# Antibody variants against a Lapidilactobacillus pentapeptide repeat protein

The target, a pentapeptide repeat-containing protein from Lapidilactobacillus (residues unprefixed): MTTTFILPNLQPAQFTDLLKVEDAYLSQVEINQQQVDQLEIYHAIIEQARLTQLDLTNCDLEKFDLNQVEIKNCDFSNCHFEEATFYQVHFVNCKLIGATFDQAYLGDVTFEHCQLSLTNWHQLTAKQTAFTDCDLSDADFSEAKLTKTTFSGSRLEQASFLGTSLKNLDLSESIFKNLGVQMGDLYGVKLDQEQAARFAQIFLNVKISDPTD

The starting antibody Fv (heavy chain H: and light chain L:, each numbered sequentially): VH: EVQLQESGPSLVKPSQTLSLTCSVTGDSITSNDWSWIRKFPGNKLEYMGYISNNGNTYYHPSLKSRISITRDTSKNQYYLQLNSVTTEDTATYYCARYRSGYWGQGTSVTVSS VL: DIVLTQSPATLSVTPGDSVSLSCRASQSVVDKLHWYQQKSHESPRLLIKYADERVSGIPSRFSGSGSGTDFTLSINSVETEDFGMYFCQQSFPQPFTFGGGTKLEIK

Structure prediction before any mutation:
């Protein structure tokens, strides 16, 4: 459940304006229809903003800091967001294939209809975060801390949660055949019947009967 | 070098409007966000609000009904107006560039009849 | 409103000592916690922004750490010019608030 926020009047800006200010900071801006390639900015900060049709290619944005930002129809594929901090951020219809978020923090963040395959979320801390109708195939959520985080309607095929407790999380509305987990990480997770049977087969080598007689 | 300087009256009568000016040199007020902060007797600091690089404002909720922060980009100045003052508004007032180490020297304002 | 509680209220030290000042938030501010120094008859000076980022021109003996609700300003080998008041300030959520301060004084 993600808290909505209200944006003020916004001024048009360029993503590269982050390079024109001493502290790499933009506030109360909108960035539309821009393409940026191979930019490196340490601790770039964007607050109270709208990003639409912004394409970042091969950008290194270590400690990228977003607060109250709407992001729609953007492509951040293969970008580096290690140690990023996102608070009250909404991604809609975005492509982030192969992006890296090692040791990031997400608080009150939503991803809706996003392409997030092959993303790296190793040691992520996420609170009140939702991945709704997203493709998270082959994503790495190993050693993460997930609280009040949901994956409703999202594809998790071959995603890894090794070393990540799934206690109190609900995977019953997510889509996967195979998921990288340790048996202990499943304690307290909510699954549908097919998912539960699948894990029983994987971890306990049980046979699932088919009463067709 | 960025420098900020507050100016305005040091004495204002109750129920009147406090008006202060911050003059900025070494930076354009349209390229950053600019704040007003005050320090009460007893060392309590209050963040009053700011005006953003595009002219939008944020105000502390307790002040919202009587505060106004405006700017004049041609003079590179921004302003504080605080209406209907009382003796509880007696403080040292600072202008500052948001999220930076650039503060003015402060101007002491006393509200007294 | 977020309440920032600073401790100790007063810290008496000898130059050369290393010290830590605490700021605790009543709820999480993530990393949006900043540290100011204010010497007598001077305006506040920003030392650390976003919990751990030292501002350009601030001596390396100052450092910050923490996230969420618990934050620390550290001063390695206090110098005589460091005595004064230290305030923490949070910049999210609104309204922005300051802590009550810690006085660093010579022993």
């Amino acid at each position: 459940m993600t808290t909505t926020f209200i944006l003020p009047n916004l001024q048009p800006a360029q993503f590269t304006d982050l390079l024109k200010v001493e502290d790499a900071y933009l506030s109360q801006v909108e960035i539309n229809q821009q393409q940026v390639d191979q930019l490196e900015i340490y601790h770039a900060i964007i607050e109270q903003a709208r990003l639409t049709q912004l394409d970042l290619t091969n950008c290194d944005l270590e400690k990228f800091d977003l607060n109250q930002v709407e992001i729609k129809n953007c492509d951040f594929s293969n970008c580096h967001f290690e140690e990023a901090t996102f608070y009250q951020v909404h991604f809609v219809n975005c492509k982030l294939i192969g992006a890296t978020f090692d040791q990031a923090y997400l608080g009150d963040v939503t991803f809706e209809h996003c392409q997030l395959s092959l993303t790296n979320w190793h040691q992520l801390t996420a609170k009140q975060t939702a991945f709704t109708d997203c493709d998270l195939s082959d994503a790495d959520f190993s050693e993460a801390k997930l609280t009040k985080t949901t994956f409703s309607g999202s594809r998790l095929e071959q995603a890894s949660f090794l070393g990540t407790s799934l206690k109190n999380l609900d995977l019953s509305e997510s889509i996967f055949k195979n998921l990288g987990v340790q048996m202990g990480d499943l304690y307290g997770v909510k699954l549908d019947q097919e998912q539960a049977a699948r894990f029983a087969q994987i971890f306990l080598n049980v046979k699932i009967s088919d009463p067709t007689d | 070098e960025v420098q900020l300087q507050e100016s305005g009256p040091s004495l204002v009568k109750p129920s009147q409007t406090l008006s202060l000016t911050c003059s900025v040199t070494g930076d354009s007020i349209t390229s950053n966000d600019w704040s007003w902060i005050r320090k009460f007797p007893g060392n309590k600091l209050e963040y009053m609000g700011y005006i953003s690089n595009n002219g939008n404002t944020y105000y502390h909720p307790s002040l919202k009904s009587r505060i106004s922060i405006t700017r004049d980009t041609s003079k590179n100045q921004y302003y504080l107006q605080l209406n209907s003052v009382t003796t509880e508004d007696t403080a040292t007032y600072y202008c500052a560039r948001y999220r930076s180490g650039y503060w003015g020297q402060g101007t002491s304002v006393t509200v007294s009849s | 409103d977020i309440v920032l509680t600073q401790s100790p209220a007063t810290l008496s030290v000898t130059p050369g000592d290393s010290v830590s000042l605490s700021c605790r938030a009543s709820q999480s501010v993530v990393d949006k916690l900043h540290w100011y120094q204010q010497k007598s008859h001077e305006s506040p000076r920003l030392l650390i922004k976003y919990a751990d980022e030292r501002v350009s021109g601030i001596p390396s003996r100052f450092s910050g750490s923490g996230s969420g609700t618990d934050f620390t300003l550290s001063i390695n080998s206090v110098e005589t010019e460091d005595f004064g008041m230290y305030f923490c300030q949070q910049s999210f959520p609104q309204p922005f608030t300051f802590g009550g301060g810690t006085k660093l004084e010579i022993k």

All structures and binding effects here are predicted by computation, not measured by experiment.

## 1. H:Ser52 and L:Asp31

The starting design is the template for swaps of H:serine 52 to threonine and L:aspartate 31 to histidine. The serine, in CDR-H2, hydrogen-bonds to Gln28; the aspartate, in CDR-L1, lies near the like-charged Asp65.

Predicted affinity decreases, and the template stays. The mutant cannot be placed reliably on the target, so it is unclear which swap is responsible.

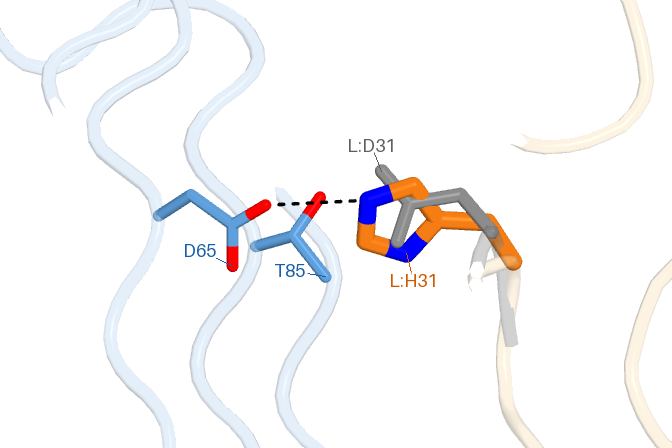
L:aspartate 31 to histidine beside Asp65 and Thr85, with the old side chain gray, the new one orange and target residues blue. Only one of the repeated predictions is pictured each time, with dashes for its possible hydrogen bonds; a bond that most other predictions lack is treated as absent in the text.

## 2. H:Asp33 and H:Asn53

This mutant changes H:aspartate 33 to glutamate and H:asparagine 53 to glutamine. In CDR-H1, H:Asp33 hydrogen-bonds to Tyr25, while H:Asn53 in CDR-H2 only grazes Ser27.

The modelled interaction gets stronger, and the mutant becomes the template. H:Glu33 hydrogen-bonds to both Tyr25 and Ser27, and H:Gln53 to the Ser27 backbone. Each side chain gains a methylene, probably bringing the same polar chemistry within reach of this strand.

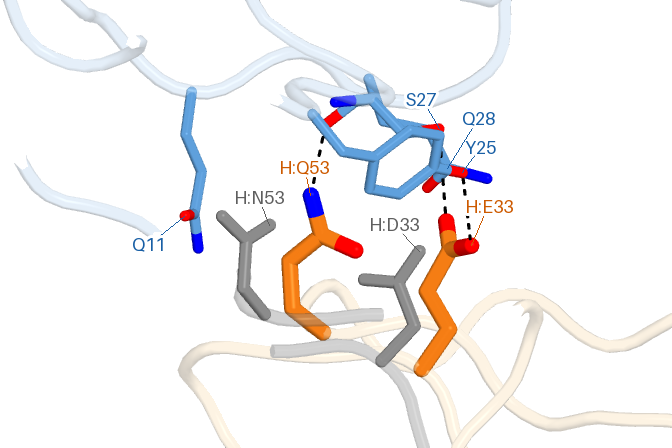
H:aspartate 33 to glutamate and H:asparagine 53 to glutamine, with Gln11, Tyr25, Ser27 and Gln28.

## 3. H:Asn54 and L:Asp52

The swaps are H:asparagine 54 to aspartate and L:aspartate 52 to asparagine. H:Asn54 hydrogen-bonds to Gln11 and the backbones of Asn9 and Gln28; L:Asp52, in CDR-L2, forms a salt bridge with Lys63.

The mutant is predicted to bind much more weakly and is dropped. H:Asp54 merely rests against Gln11, L:Asn52 disengages, and H:Asn56 loses its bond to Gln28. Replacing a donor amide with a charge may suit these loops poorly, though either swap could contribute.

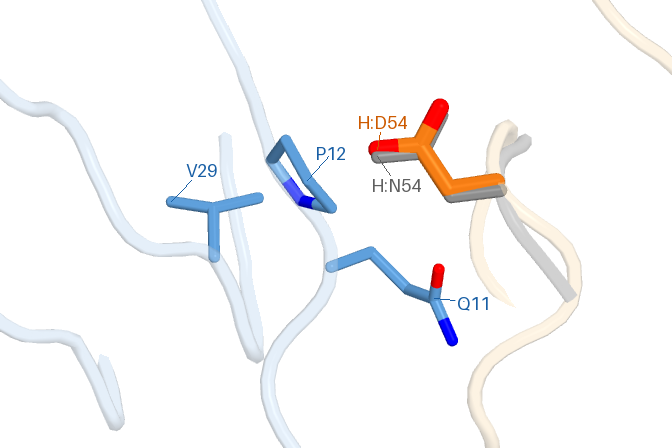
H:aspartate replacing H:asparagine 54 near Gln11, Pro12 and Val29, with the old binder overlaid on the new pose.

## 4. H:Tyr98

Changing H:tyrosine 98 to serine removes a CDR-H3 ring that lightly brushes Tyr25 and Glu47.

Predicted affinity falls, so the tyrosine stays. Serine makes no lasting contact, and H:Glu33 loses its bond to Ser27, although new bonds form elsewhere. The ring may help shape the interface despite its light touch.

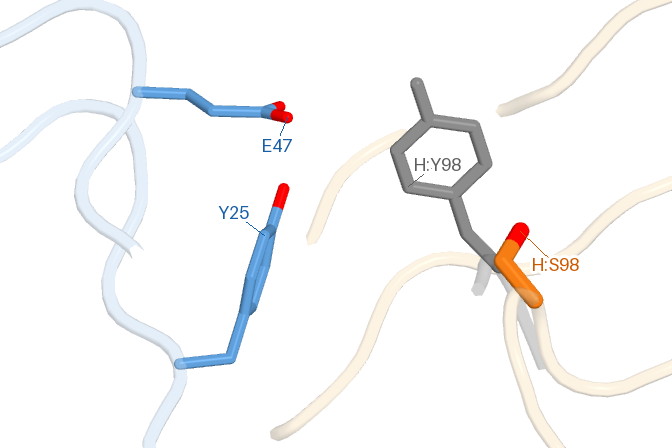
H:tyrosine 98 to serine, with Tyr25 and Glu47.

## 5. H:Arg99 and H:Tyr102

Within CDR-H3, H:arginine 99 to asparagine accompanies H:tyrosine 102 to proline. The arginine lies against Tyr25 and forms a salt bridge with Glu47; the tyrosine scarcely reaches Glu22.

The modelled interaction gets far weaker, and neither swap is kept. Both new residues lose touch with the target, and a new bond from H:Ser100 to Asp23 evidently cannot compensate. Proline may also distort the loop.

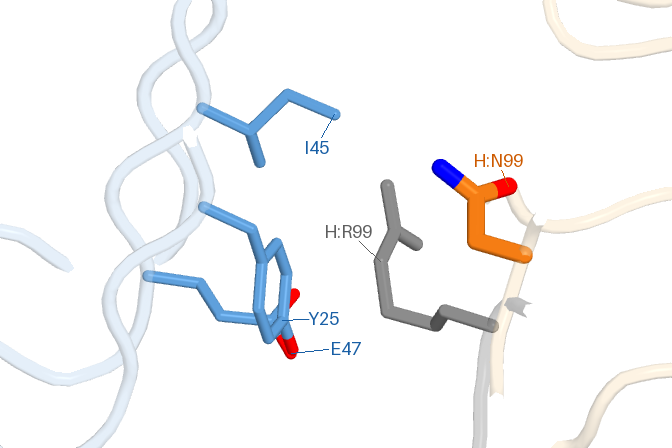
H:arginine 99 to asparagine, with Tyr25, Ile45 and Glu47.

## 6. H:Arg99

A lone swap, H:arginine 99 to glutamine, puts a neutral amide where the template meets Tyr25 and Glu47.

Predicted affinity drops sharply, and the swap is discarded. No dependable pose emerges. Glutamine presumably lacks the reach and charge that this site favors.

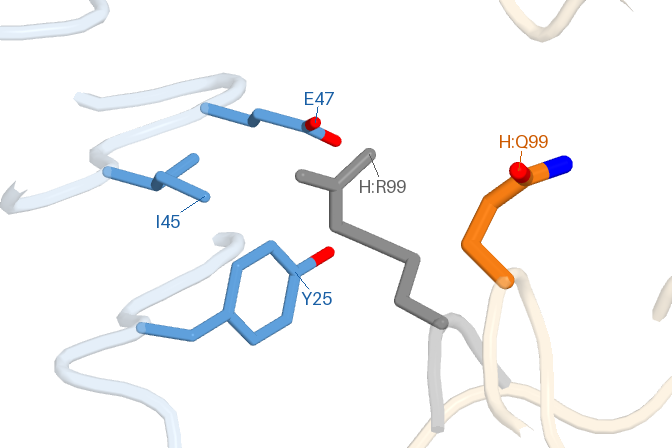
H:arginine 99 to glutamine, with Tyr25, Ile45 and Glu47.

## 7. H:Arg99

Here H:arginine 99 to threonine offers Tyr25 and Glu47 a short, branched side chain.

This mutant is also predicted to bind far more weakly, leaving the template unchanged. Threonine holds no contact, and the L:Asp52 bridge to Lys63 disappears. All three replacements suggest that arginine suits an aromatic ring beside an acid, packing against one while pairing with the other.

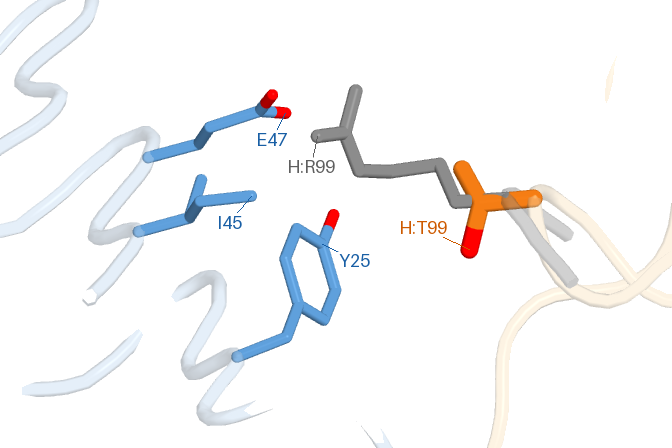
H:arginine 99 to threonine, with Tyr25, Ile45 and Glu47.

## 8. H:Ser52 and H:Tyr102

The mutant combines H:serine 52 to arginine with H:tyrosine 102 to glycine, replacing a hydrogen-bond partner of Gln28 and a marginal neighbor of Glu22.

The modelled interaction weakens greatly, and the template stands. The pose is uncertain, as it was with H:Thr52. Space at H:52 may be tight, but neither replacement is tested alone.

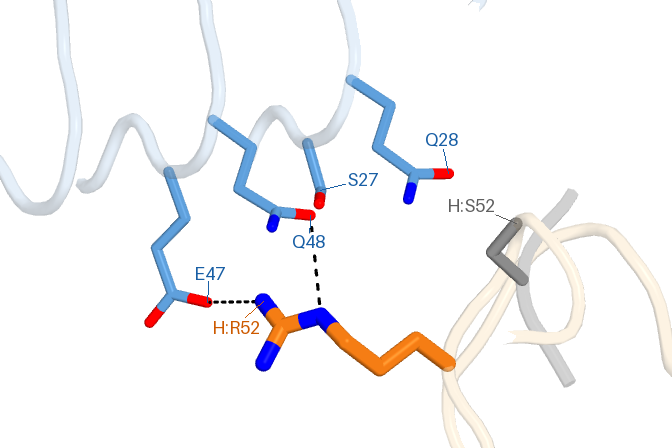
H:serine 52 to arginine, with Ser27, Gln28, Glu47 and Gln48.

## 9. H:Tyr98 and L:Glu53

H:tyrosine 98 to asparagine is paired with L:glutamate 53 to arginine. The tyrosine skims Tyr25 and Glu47. The glutamate, in CDR-L2, packs against and hydrogen-bonds to His43, and pairs with Lys63.

Predicted affinity decreases, and both swaps are set aside. H:Asn98 makes no stable contact; L:Arg53 keeps a bond to His43 but cannot pair with lysine. Losing the ring, already costly in mutant 4, could be explanation enough.

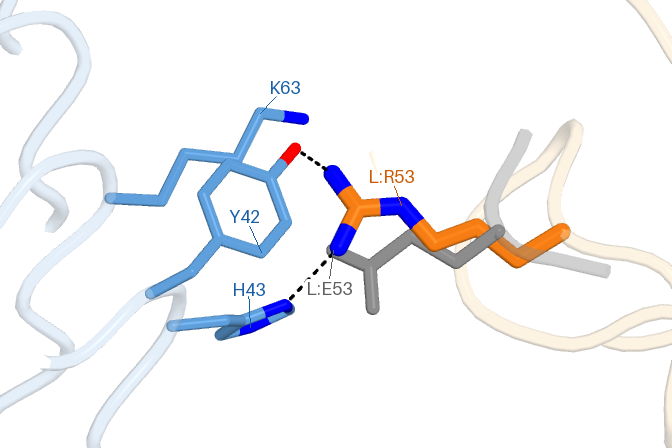
L:glutamate 53 to arginine, with Tyr42, His43 and Lys63.

## 10. H:Gln53

Swapping H:glutamine 53 to valine puts a hydrophobic residue in place of one bonded to the Ser27 backbone.

The mutant is predicted to bind more weakly, so glutamine remains. Valine only grazes Gln11, and the L:Asp52 bridge to Lys63 is lost. A short, nonpolar side chain probably cannot substitute for the amide's reach and bonding.

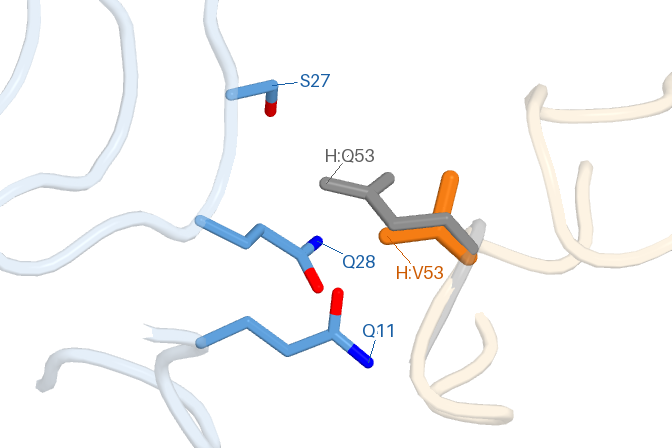
H:glutamine 53 to valine, with Gln11, Ser27 and Gln28.

## 11. L:Pro93

In CDR-L3, the swap is L:proline 93 to isoleucine. The proline has no persistent contact with the target.

Predicted affinity increases, making this the new template. Isoleucine packs against Tyr87, and covering that ring is a likely source of the gain. H:Tyr98 now hydrogen-bonds to Glu47 and L:Lys32 to Thr85. The gain comes despite H:Glu33 approaching the like-charged Glu47, L:Tyr50 leaving Ile45 and L:Asp52 losing Lys63.

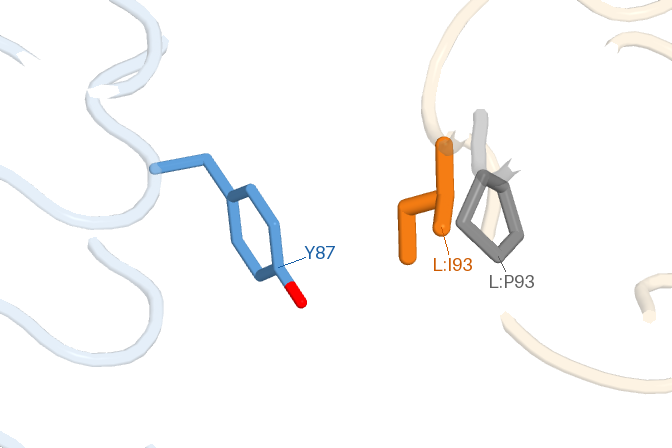
L:proline 93 to isoleucine, with Tyr87.

## 12. H:Asn54 and L:Glu53

The swaps are H:asparagine 54 to tyrosine and L:glutamate 53 to tyrosine. The asparagine contacts Gln11 and bonds to the Asn9 backbone; the glutamate bonds to Tyr42 and His43 and pairs with Lys63.

Predicted affinity is about unchanged, and the template is retained. H:Tyr54 packs against Gln11, Leu26 and Val29 and hydrogen-bonds to Asp17, whereas L:Tyr53 disengages. Gains at one site may offset losses at the other.

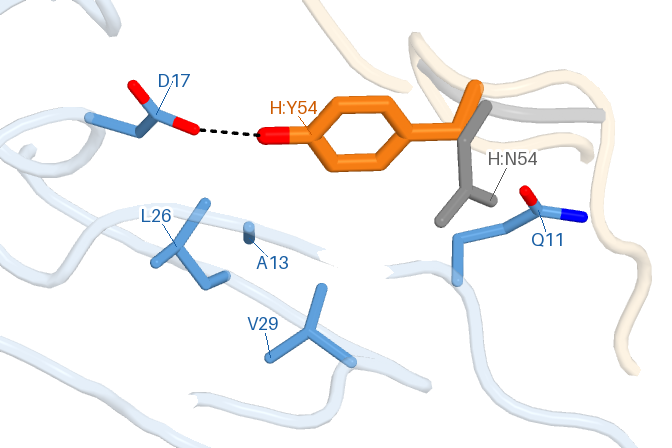
H:asparagine 54 to tyrosine among Gln11, Ala13, Asp17, Leu26 and Val29, with the old binder overlaid on the new pose.

## 13. H:Trp34

H:tryptophan 34 to tyrosine alters a CDR-H1 residue with no regular target contact.

The modelled interaction holds roughly level, and the swap is not adopted. Tyrosine likewise stays clear of the target, which probably explains the tolerance, although H:Tyr98 loses its bond to Glu47.

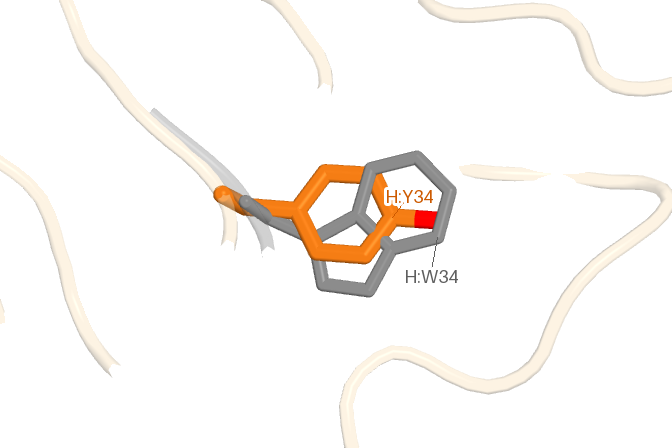
H:tryptophan 34 to tyrosine, with no target residue near enough to show.

## 14. L:Phe92

This mutant changes L:phenylalanine 92 to leucine in CDR-L3. The ring packs against Thr85, Tyr87 and Tyr105, and its backbone hydrogen-bonds to Asn67.

Predicted affinity decreases steeply, so phenylalanine stays. Leucine retains Asn67 and Tyr87 but gives up Thr85 and Tyr105, and L:Lys32 also loses Thr85. Hydrophobicity alone seems insufficient; this patch apparently needs a broad, flat ring.

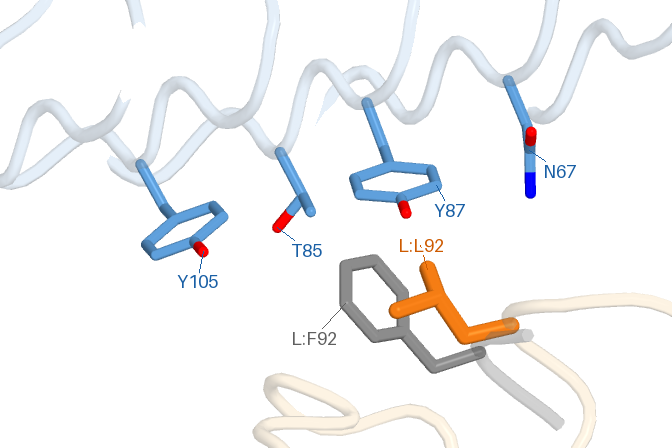
L:phenylalanine 92 to leucine, with Asn67, Thr85, Tyr87 and Tyr105.

## 15. L:Lys32 and L:Glu53

L:lysine 32 to asparagine comes with L:glutamate 53 to aspartate. The CDR-L1 lysine forms a salt bridge with Asp65 and bonds to Thr85; the glutamate engages Tyr42, His43 and Lys63.

The modelled interaction gets much weaker, and the mutant is dropped. L:Asn32 hardly reaches Asp65, and L:Asp53 loses its partners. Since mutant 12 tolerates losing the glutamate's contacts, suspicion falls on the lysine swap, though it is not isolated.

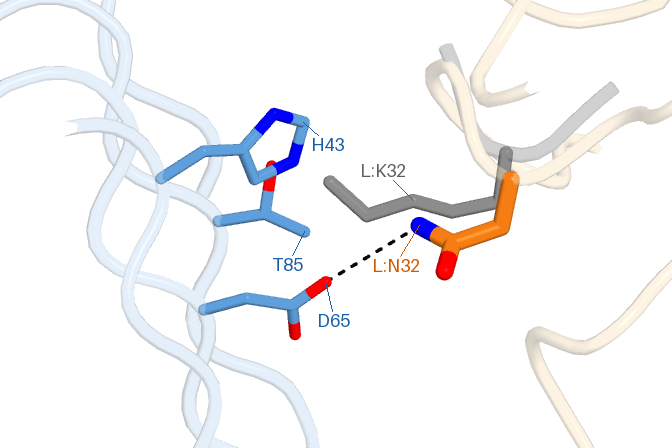
L:lysine 32 to asparagine, with His43, Asp65 and Thr85.

## 16. H:Arg97

H:arginine 97 to aspartate reverses a CDR-H3 charge that pairs with Glu22 and Asp23.

The mutant is predicted to bind about as tightly as the template, which is kept. Aspartate makes no lasting contact, and H:Tyr98 and H:Arg99 lose their bonds to Glu47. H:Glu33 escapes repulsion from Glu47 and H:Asn56 packs against Pro8, but the contacts do not fully explain this tolerance.

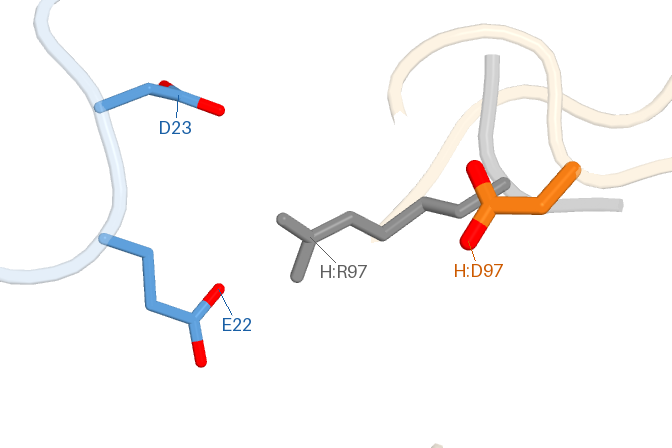
H:arginine 97 to aspartate, with Glu22 and Asp23.

## 17. H:Asn32 and L:Phe96

The swaps are H:asparagine 32 to tyrosine and L:phenylalanine 96 to tryptophan. The CDR-H1 asparagine just brushes Val21; the CDR-L3 phenylalanine has no steady target contact.

The modelled interaction gets stronger, and both swaps enter the template. H:Tyr32 packs against Val21 and H:Tyr98 against Glu47, while L:Trp96 stays off the target. Covering the valine plausibly helps, but an indirect contribution from tryptophan cannot be excluded.

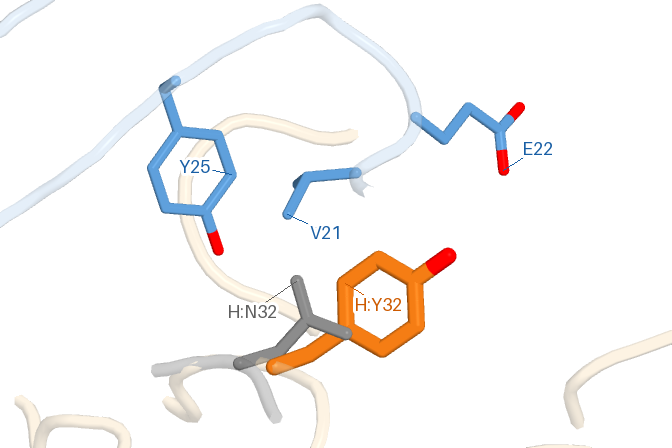
H:asparagine 32 to tyrosine, with Val21, Glu22 and Tyr25.

## What the predictions favor

Mutant 17 is the best design overall, predicted with a confident interface to bind far more tightly than the start. It carries H:Tyr32, H:Glu33, H:Gln53, L:Ile93 and L:Trp96.

Its sequence: VH: EVQLQESGPSLVKPSQTLSLTCSVTGDSITSYEWSWIRKFPGNKLEYMGYISQNGNTYYHPSLKSRISITRDTSKNQYYLQLNSVTTEDTATYYCARYRSGYWGQGTSVTVSS VL: DIVLTQSPATLSVTPGDSVSLSCRASQSVVDKLHWYQQKSHESPRLLIKYADERVSGIPSRFSGSGSGTDFTLSINSVETEDFGMYFCQQSFIQPWTFGGGTKLEIK

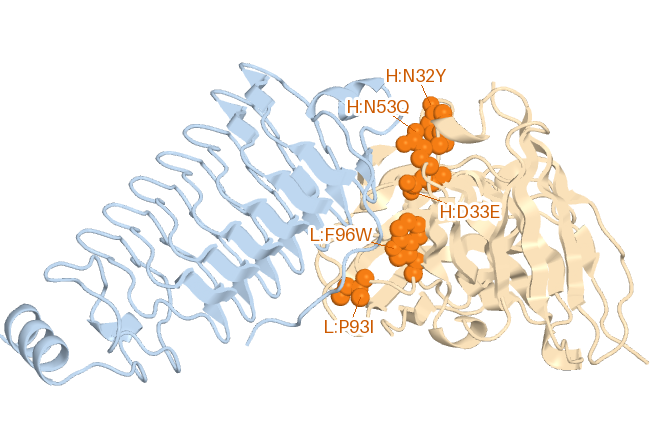
The final complex, with the target pale blue, the binder pale orange and side chains that differ from the start as orange spheres.

The predictions most clearly favor arginine at H:99, meeting Tyr25, Ile45 and Glu47, and an aromatic ring at L:92, covering Thr85, Tyr87 and Tyr105. They also favor a ring at H:98 and hydrophobic bulk at L:93 against Tyr87, with glutamine preferred over valine at H:53.

Paired swaps give more tentative support to lysine at L:32 facing Asp65, tyrosine at H:32 over Val21, glutamate at H:33 beside Tyr25 and a small serine at H:52 beside Gln28. They caution against aspartate at H:54.

Above all, the predictions argue against shortening H:Arg99 or removing the rings at H:98 and L:92. Salt bridges need individual judgment: those of H:Arg97 and L:Asp52 can be lost without an overall fall in predicted affinity.